# Side-chain replacements in a nanobody against a Zixibacteria TIR domain protein

The target is the CD-NTase-associated protein 12/Pycsar effector protein TIR domain-containing protein from unclassified candidate division Zixibacteria.

Target sequence: MAKVFIIHSKGHFDKAMKLAAELEAQGHTVYVPLRDTDQTGTIDQICESNKKAMMGCDEVRVIWDGTSHGVIFDVGMAFALGKKIKTEYVNEKSIKDLIKGLGSN

Starting nanobody (numbered sequentially, without an antibody numbering scheme): QVQLQESGGGLVQAGGSLRLSCAGSGRTLSDFIVAWFRQAPGKEREFVSSINADGDFIVYRDSVKGRFTIARDNAANAVYLQMNSLKPEDTAVYYCAAVSEDDDDIYWGQGTQVTVSS

Backbone model:
């Protein structure tokens, strides 16, 4: 049983929820930012809530679309927090790898 | 860019039913993930339900499973939330949200009040 944080863009919310359902079926606890963070706060408040949730997680899963600035920001945060990061690529645009040094594998 | 307008809210007795509508204009909702959120006074806005663009993946908050049903009607350019067996704790302003796969934006409606009396 692990606590998993899913980094996703708004446009890939459905893919994030599908991954969450798979992980929850395996007995994991999953945090999905668009679902679980109050979206009415300031950008700083949203980022702080996401940071607190990520700090409490054992690993991070990234749904990478190749371009989203919010995903890149959150990956940087996960790297800085020393989290295990696993990236899920969405399409051919996603073949642009996140920096190889960001994940421990 | 899409504009969203919720309707169908009102006052209802506990155990009753309401059907909320989210009408889209400017763009077709068929291109969007559509979700319902709600916000009670003094509380954070919370997720209620979502339906993906294709209509084949639906999610509900645990506390509403079996009572609420989300459906889309692309011909009407609308998404509906059927709310049955309403409880006082369902009292909130309900917001429709549209999320595009192509841009990193979320579009909100203005909200519709649902009040469930005991």
């Amino acid at each position: 049983m692990a606590k998993v944080f899913i980094i996703h863009s708004k446009g890939h919310f459905d893919k994030a929820m599908k991954l969450a359902a798979e992980l929850e079926a395996q007995g994991h606890t999953v945090y999905v930012p668009l679902r679980d963070t109050d979206q009415t706060g300031t950008i700083d408040q949203i980022c702080e809530s996401n940071k607190k949730a990520m700090m409490g997680c054992d690993e991070v899963r990234v749904i990478w679309d190749g371009t989203s600035h919010g995903v890149i920001f959150d990956v940087g945060m996960a790297f800085a927090l020393g989290k295990k990061i696993k990236t899920e690529y969405v399409n051919e645009k996603s073949i642009k790898d996140l920096i190889k040094g960001l994940g421990s594998n | 860019q899409v504009q969203l307008q919720e309707s169908g809210g009102g006052l209802v007795q506990a155990g009753g039913s309401l059907r909320l509508s989210c009408a889209g204009s400017g763009r077709t909702l068929s291109d969007f993930i559509v979700a319902w959120f709600r916000q009670a006074p003094g509380k954070e806005r919370e997720f209620v339900s979502s339906i993906n663009a294709d209509g084949d993946f639906i999610v509900y908050r645990d506390s509403v499973k079996g009572r609420f049903t989300i459906a889309r009607d692309n011909a009407a350019n609308a998404v509906y939330l059927q709310m049955n067996s309403l409880k006082p704790e369902d009292t909130a302003v309900y917001y429709c949200a549209a999320v595009s796969e192509d841009d990193d934006d979320i579009y909100w409606g203005q909200g519709t009040q649902v009040t469930v009396s005991s």

All structures and binding outcomes here are computed, not measured.

## Variant 1: I33K

The predicted effect of I33K on target engagement is a large reduction relative to the starting design, our first baseline. In CDR1, I33 rests against the target's F13 and D14. Lysine might seem a natural partner for D14, but the variant yields no reliable bound structure. Placing a charge against the F13 ring may cost more than a salt bridge could return.

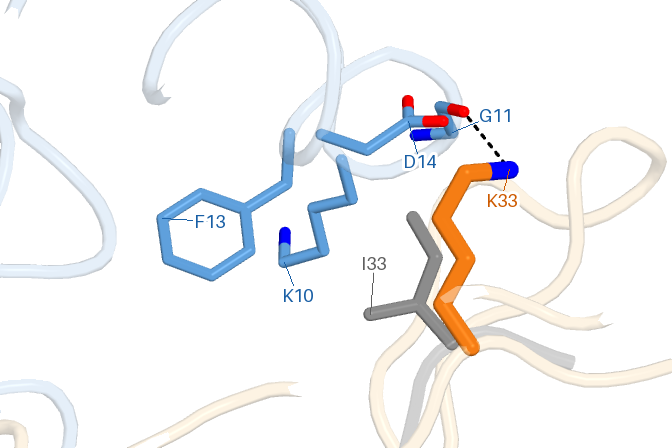
I33K near target K10, G11, F13 and D14, with the old side chain in gray, the new one in orange and target residues in blue. In every panel, a dashed line is a polar contact in that particular model; the text goes by what most predictions agree on, which may be fewer bonds.

## Variant 2: D104Y

D104Y is predicted to make the binder much less potent. D104, in CDR3, hydrogen-bonds to the backbone of K10 in a target loop. With tyrosine, the complex cannot be modelled with confidence. A short carboxylate is well suited to accepting backbone hydrogen bonds, and a bulky ring probably cannot take over that job.

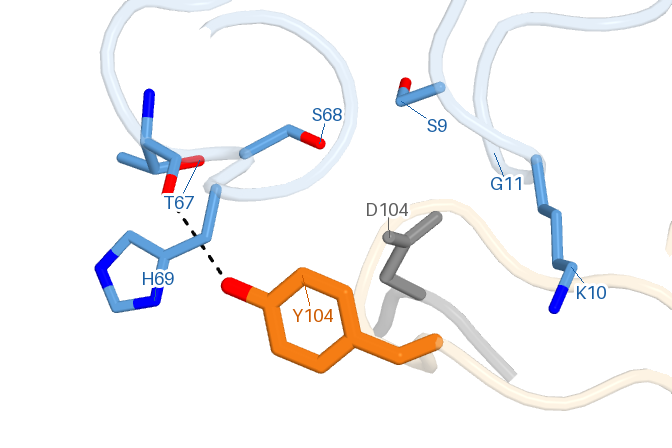
D104Y beside target S9, K10, G11 and H69.

## Variant 3: D102E

Carrying D102E, the binder shows better predicted binding than the baseline. Neither aspartate nor glutamate at this CDR3 position keeps a steady contact with the target. Nearby, however, the binder's D104 gains a hydrogen bond to the backbone of target G11, so the benefit may come indirectly, from how the loop settles. D102E becomes part of the baseline.

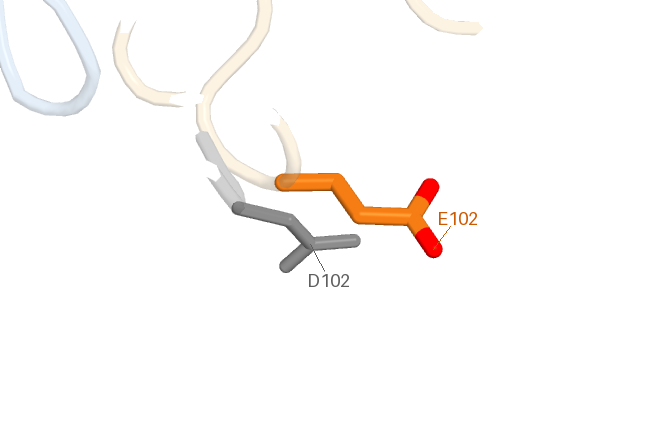
D102E, with no target residue close enough to be drawn.

## Variant 4: S50L/F57K

Predicted binding deteriorates sharply after S50L/F57K, both in CDR2. S50 only grazes target M17, whereas leucine reaches F13, D14 and M17. At position 57, phenylalanine lies against target M17 and K18, but lysine contacts D14 instead.

The binder's F37 and F47 pick up target F13, and its N52 hydrogen-bonds to D14. Meanwhile, CDR3 loses the salt bridge from E101 to target K15 and the bond from D104 to G11. Extra contacts evidently need not mean a better interface, though the blame cannot be assigned to either replacement alone.

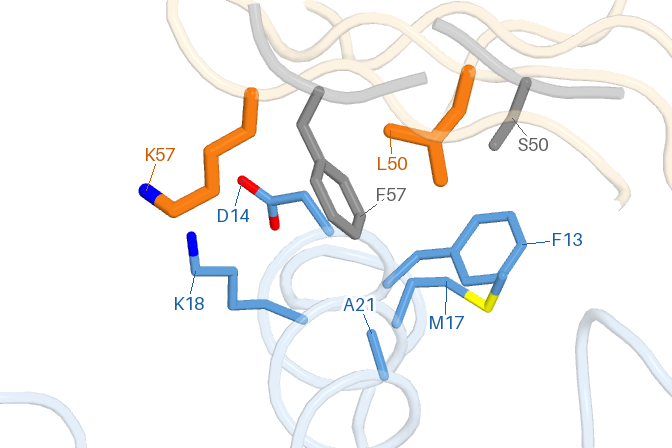
S50L/F57K with target F13, D14, M17, K18 and A21.

## Variant 5: I33V/F57M

The computed binding outlook for I33V/F57M is strongly negative. The shorter valine keeps target D14 but loses F13, and methionine keeps target K18 but loses M17. The binder's E101 gains contact with target H12. Both replacements stay hydrophobic, yet each gives up a nonpolar partner on the target helix, which may explain the combined result.

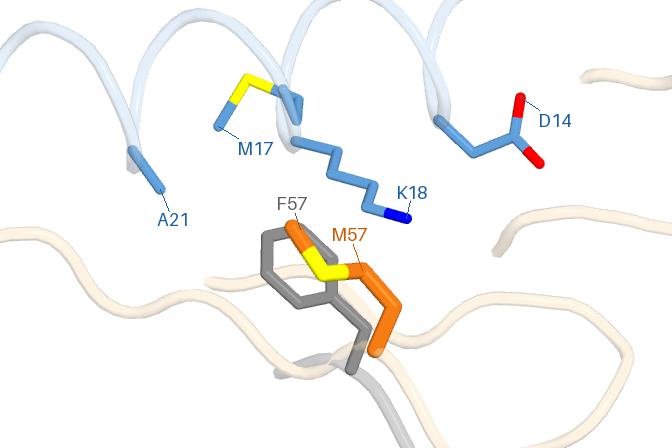
F57M, one of the pair, near target D14, M17, K18 and A21.

## Variant 6: F57V/D104S

With F57V/D104S, predicted binding is greatly diminished. Valine leaves target M17 and K18 and touches D14. S104 bonds to target K10 through its own backbone, but the link to G11 is gone. New contacts from the binder's F47 to F13 and from N52 to D14 do not compensate. Both the helix and loop contacts are altered, so either replacement could be responsible.

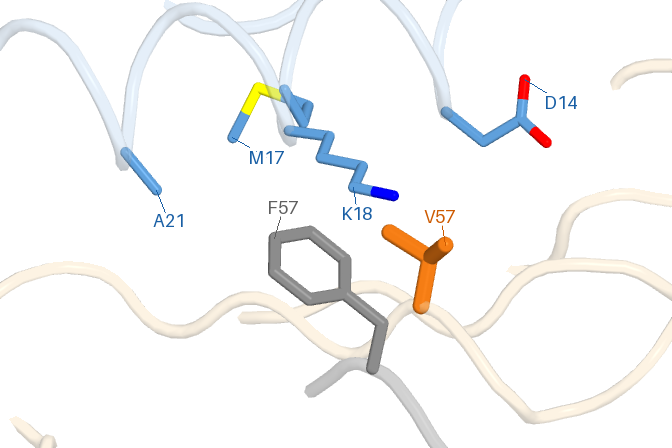
F57V, one of the pair, near target D14, M17, K18 and A21.

## Variant 7: D104E

The modelled effect of D104E is reduced engagement relative to the baseline. Aspartate bonds to the backbone of target K10 and G11, while glutamate merely brushes K10. The binder's V99 also loses target L34, although F47 gains F13. Since the charge is unchanged, this position appears to depend on geometry: one extra methylene seems to put the carboxylate out of register with the loop.

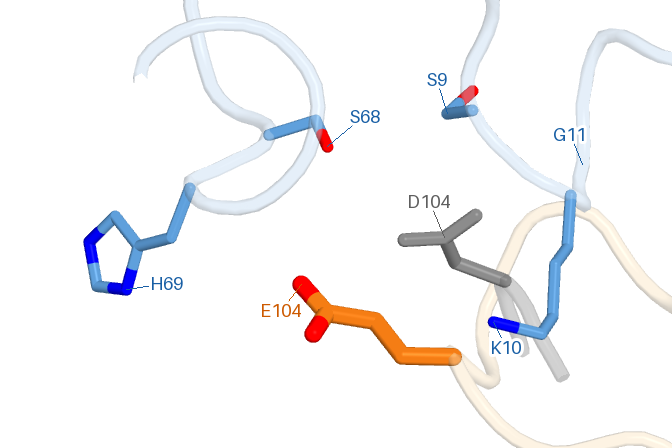
D104E beside target S9, K10, G11, S68 and H69.

## Variant 8: E101N/D104L

E101N/D104L is expected to leave the binder far less potent. In the baseline, E101 sits against target G11 and forms a salt bridge with K15, while D104 holds the K10 and G11 backbone. The variant has no dependable docked structure. Asparagine cannot form the salt bridge and a leucine side chain cannot hydrogen-bond, so CDR3 plausibly loses much of its polar grip.

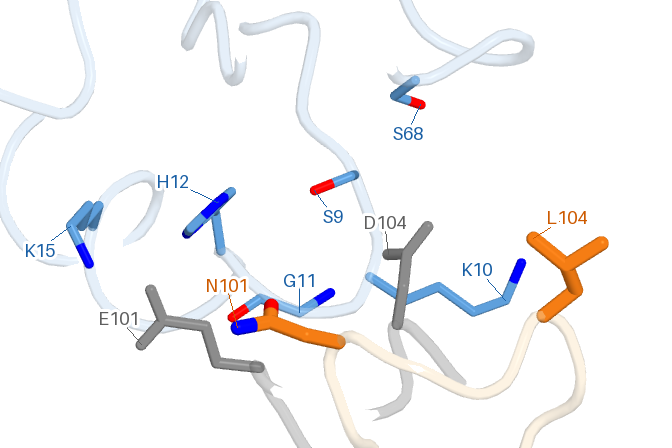
E101N/D104L with target S9, K10, G11, H12 and K15.

## Variant 9: I33W

Carrying I33W, the binder is essentially unchanged in predicted binding. Tryptophan keeps isoleucine's contacts with target F13 and D14 and extends to M17. There seems to be room for a large uncharged side chain here, but the added contact brings no clear benefit, and the baseline keeps I33.

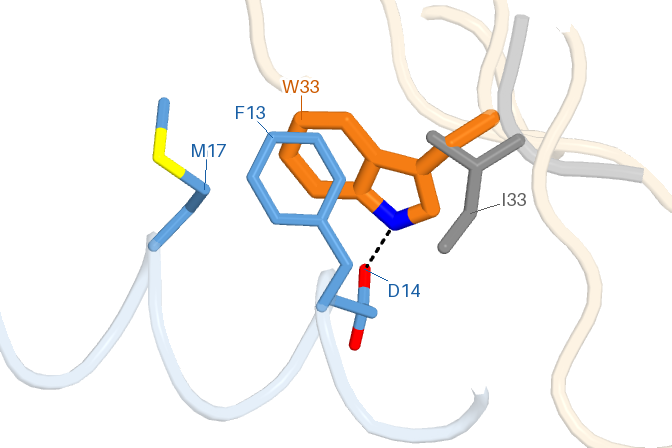
I33W against target F13, D14 and M17.

## Variant 10: D104Y/D105N

After D104Y/D105N, predicted binding falls steeply. D104 supplies the hydrogen bonds to the target loop, while its CDR3 neighbour D105 hardly reaches target K10. No trustworthy binding mode emerges for the variant. D104Y alone did similar damage in the starting design, so it is probably sufficient here, and we learn little about D105N.

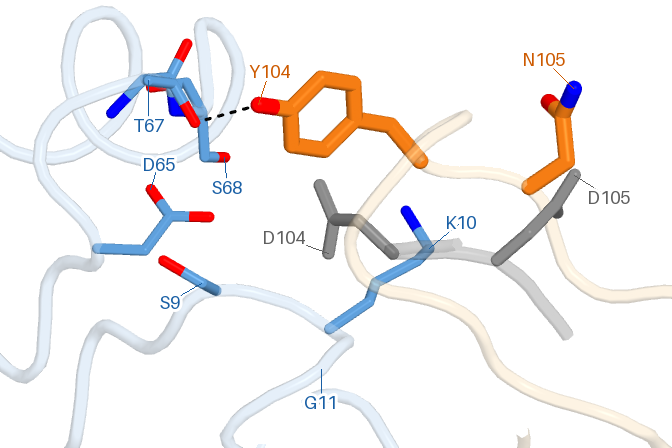
D104Y/D105N near target S9, K10, G11, D65, T67 and S68.

## Variant 11: S50W

For S50W, the predicted binding outlook is very unfavorable. Serine makes only marginal contact with target M17, and with tryptophan the placement of the binder becomes uncertain. The large double ring may not fit between the nanobody and the target helix, but without a reliable structure that remains an inference.

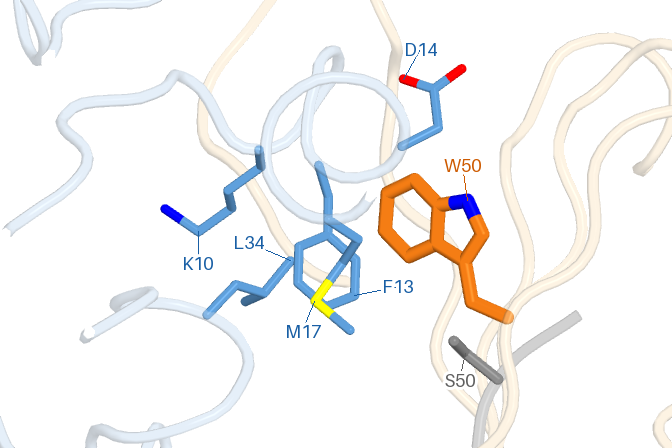
S50W with target K10, F13, D14, M17 and L34.

## Variant 12: I33T/I106L

Predicted binding is greatly enhanced by I33T/I106L. Threonine keeps target F13 but gives up D14, which the binder's N52 now contacts. In CDR3, leucine lies against target K10 and L34, just as isoleucine did. The binder's E101 gains target H12, and V99 loses L34.

The smaller residue at 33 and the different branching at 106 may let the loops seat better, but these modest contact changes do not fully explain so large a gain. Neither replacement is tested alone, so they share the credit, and both join D102E in the baseline.

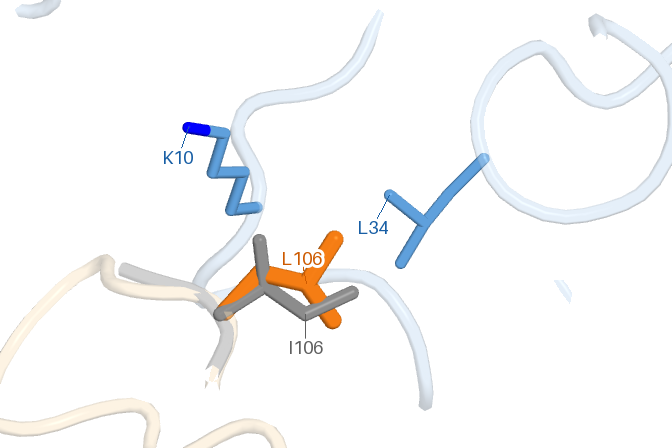
I106L, one of the pair, against target K10 and L34.

## Variant 13: E101W/L106E

The computed effect of E101W/L106E is a major drop in engagement. E101 nestles against target G11 and H12 and hydrogen-bonds to H12, whereas tryptophan makes only glancing contact with them. E106 forms a salt bridge with target K10 but gives up leucine's contact with L34. The binder also loses the N52 contact with D14 and the D104 bond to G11. The new salt bridge apparently cannot pay for all that.

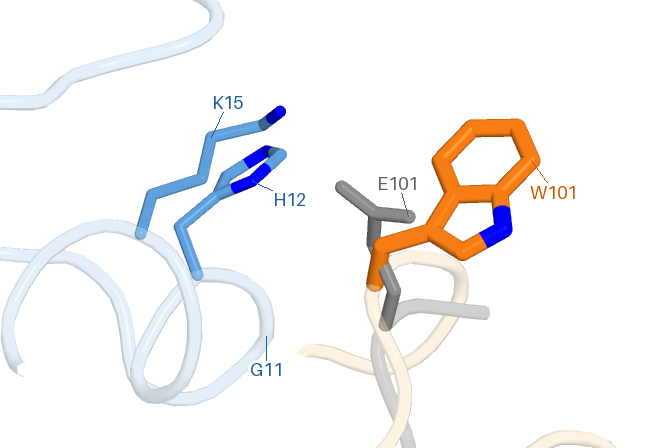
E101W, one of the pair, near target G11, H12 and K15.

## Variant 14: N52K/S100H

N52K/S100H renders the binder much less potent in the prediction. In the baseline, N52 of CDR2 rests on target D14, and S100 of CDR3 just skims G11. The variant gives no convincing complex. Both new side chains are larger, so crowding is plausible, though we cannot tell at which position.

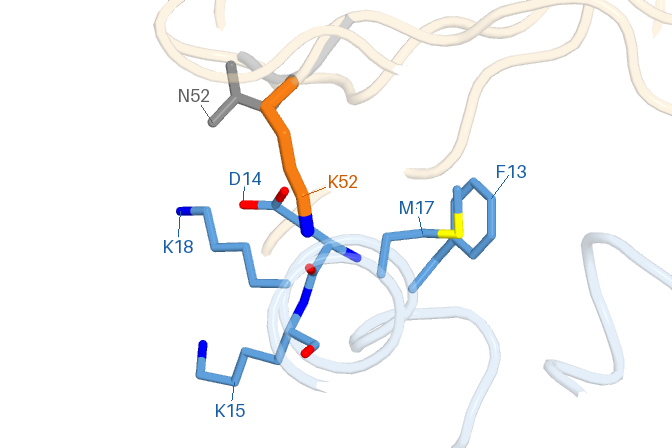
N52K, with the variant laid onto the earlier design's pose, near target F13, D14, K15, M17 and K18.

## Variant 15: V59L

Carrying V59L, the binder is severely impaired in modelled binding. Valine and leucine at this CDR2 position both contact target M17, but the binder's N52 loses D14. The longer side chain may nudge CDR2 away from the helix, although the contacts say little about why the penalty is so large.

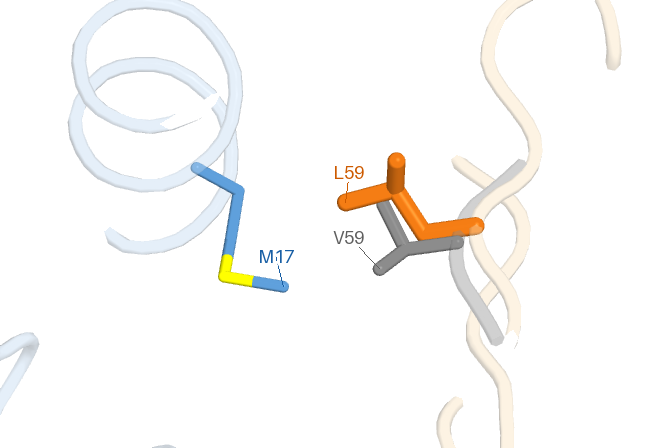
V59L beside target M17.

## Variant 16: F57Y

Predicted binding worsens markedly after F57Y. In the current baseline, phenylalanine covers target M17, K18 and A21. Tyrosine keeps M17 and K18 and adds a hydrogen bond to the M17 backbone, but A21 is lost, as is the N52 contact with target D14. Accommodating the hydroxyl may shift the ring off its nonpolar seat, at a cost the new bond does not cover.

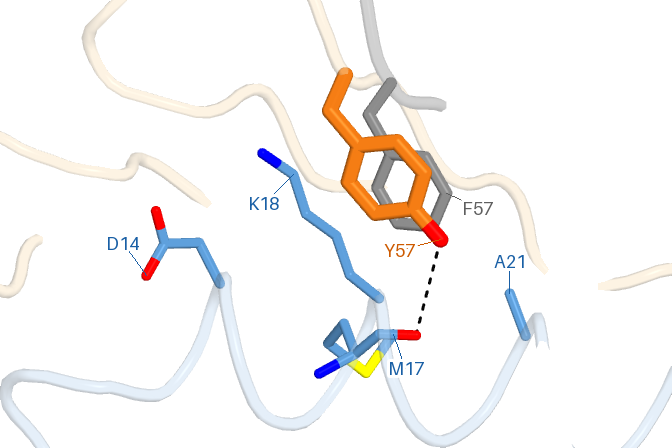
F57Y with target D14, M17, K18 and A21.

## Variant 17: S50F

The expected binding outlook for S50F is about neutral. Where serine scarcely meets target M17, phenylalanine contacts F13, D14 and M17, but the binder's T33 loses F13. One contact may simply be traded for others. Unlike tryptophan in the earlier baseline, this smaller ring is tolerated, but it offers no clear gain and S50 stays.

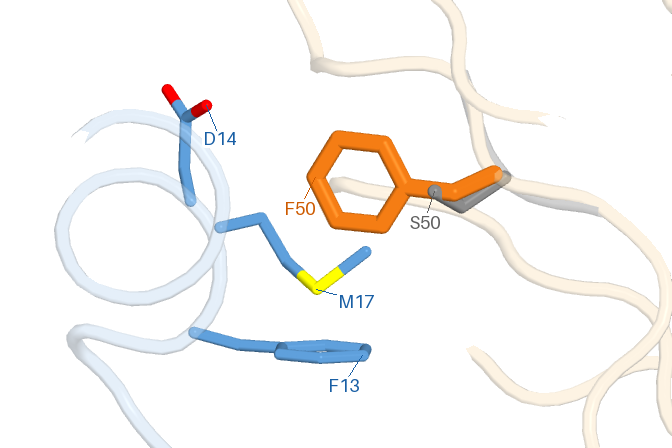
S50F against target F13, D14 and M17.

## The final design and what the target wants

The best design carries I33T/D102E/I106L. Its predicted binding is far better than the starting nanobody's, and its interface is modelled with confidence.

Final sequence: QVQLQESGGGLVQAGGSLRLSCAGSGRTLSDFTVAWFRQAPGKEREFVSSINADGDFIVYRDSVKGRFTIARDNAANAVYLQMNSLKPEDTAVYYCAAVSEEDDDLYWGQGTQVTVSS

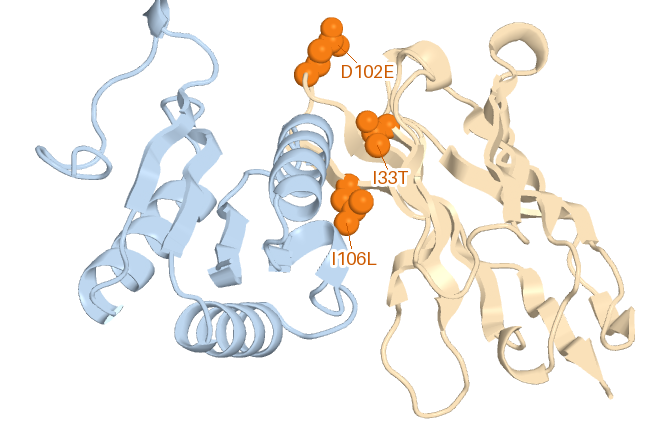
The whole final complex, with the target in pale blue, the binder in pale orange and the side chains that differ from the start as orange spheres.

At the target's K10–H12 loop, the predictions favor precisely placed acidic side chains in CDR3. Keep the binder's D104 for its bonds to the K10 and G11 backbone, since even glutamate falls short. E101, which bonds to target H12, also looks worth keeping, though it is only replaced in pairs. The binder's V99 and L106 supply nonpolar contact with K10, and L106 also reaches L34. Glutamate is preferred to aspartate at 102, apparently indirectly.

Along the target's F13–A21 helix, the predictions favor closely fitted, uncharged side chains. The binder's F57 covers M17, K18 and A21, and every variant replacing it fares much worse. Position 59 prefers valine to leucine against M17, and N52 rests on D14. Threonine at 33 meets F13 and is favored in combination with L106, while serine suffices at 50.

The binder's framework adds contacts from F47 to target M17 and R35, from R45 to D38 and T40, and from W108 to Q39. Its E44 sits close to the like-charged target D38. None of these positions is varied, so their preferences are unknown.

The predictions argue against lysine at 33, tryptophan at 50, tyrosine at 57 and giving up D104. No variant that puts lysine near target D14 fares well, and an added salt bridge, hydrogen bond or larger ring brings no predicted gain here when existing contacts are lost along the way.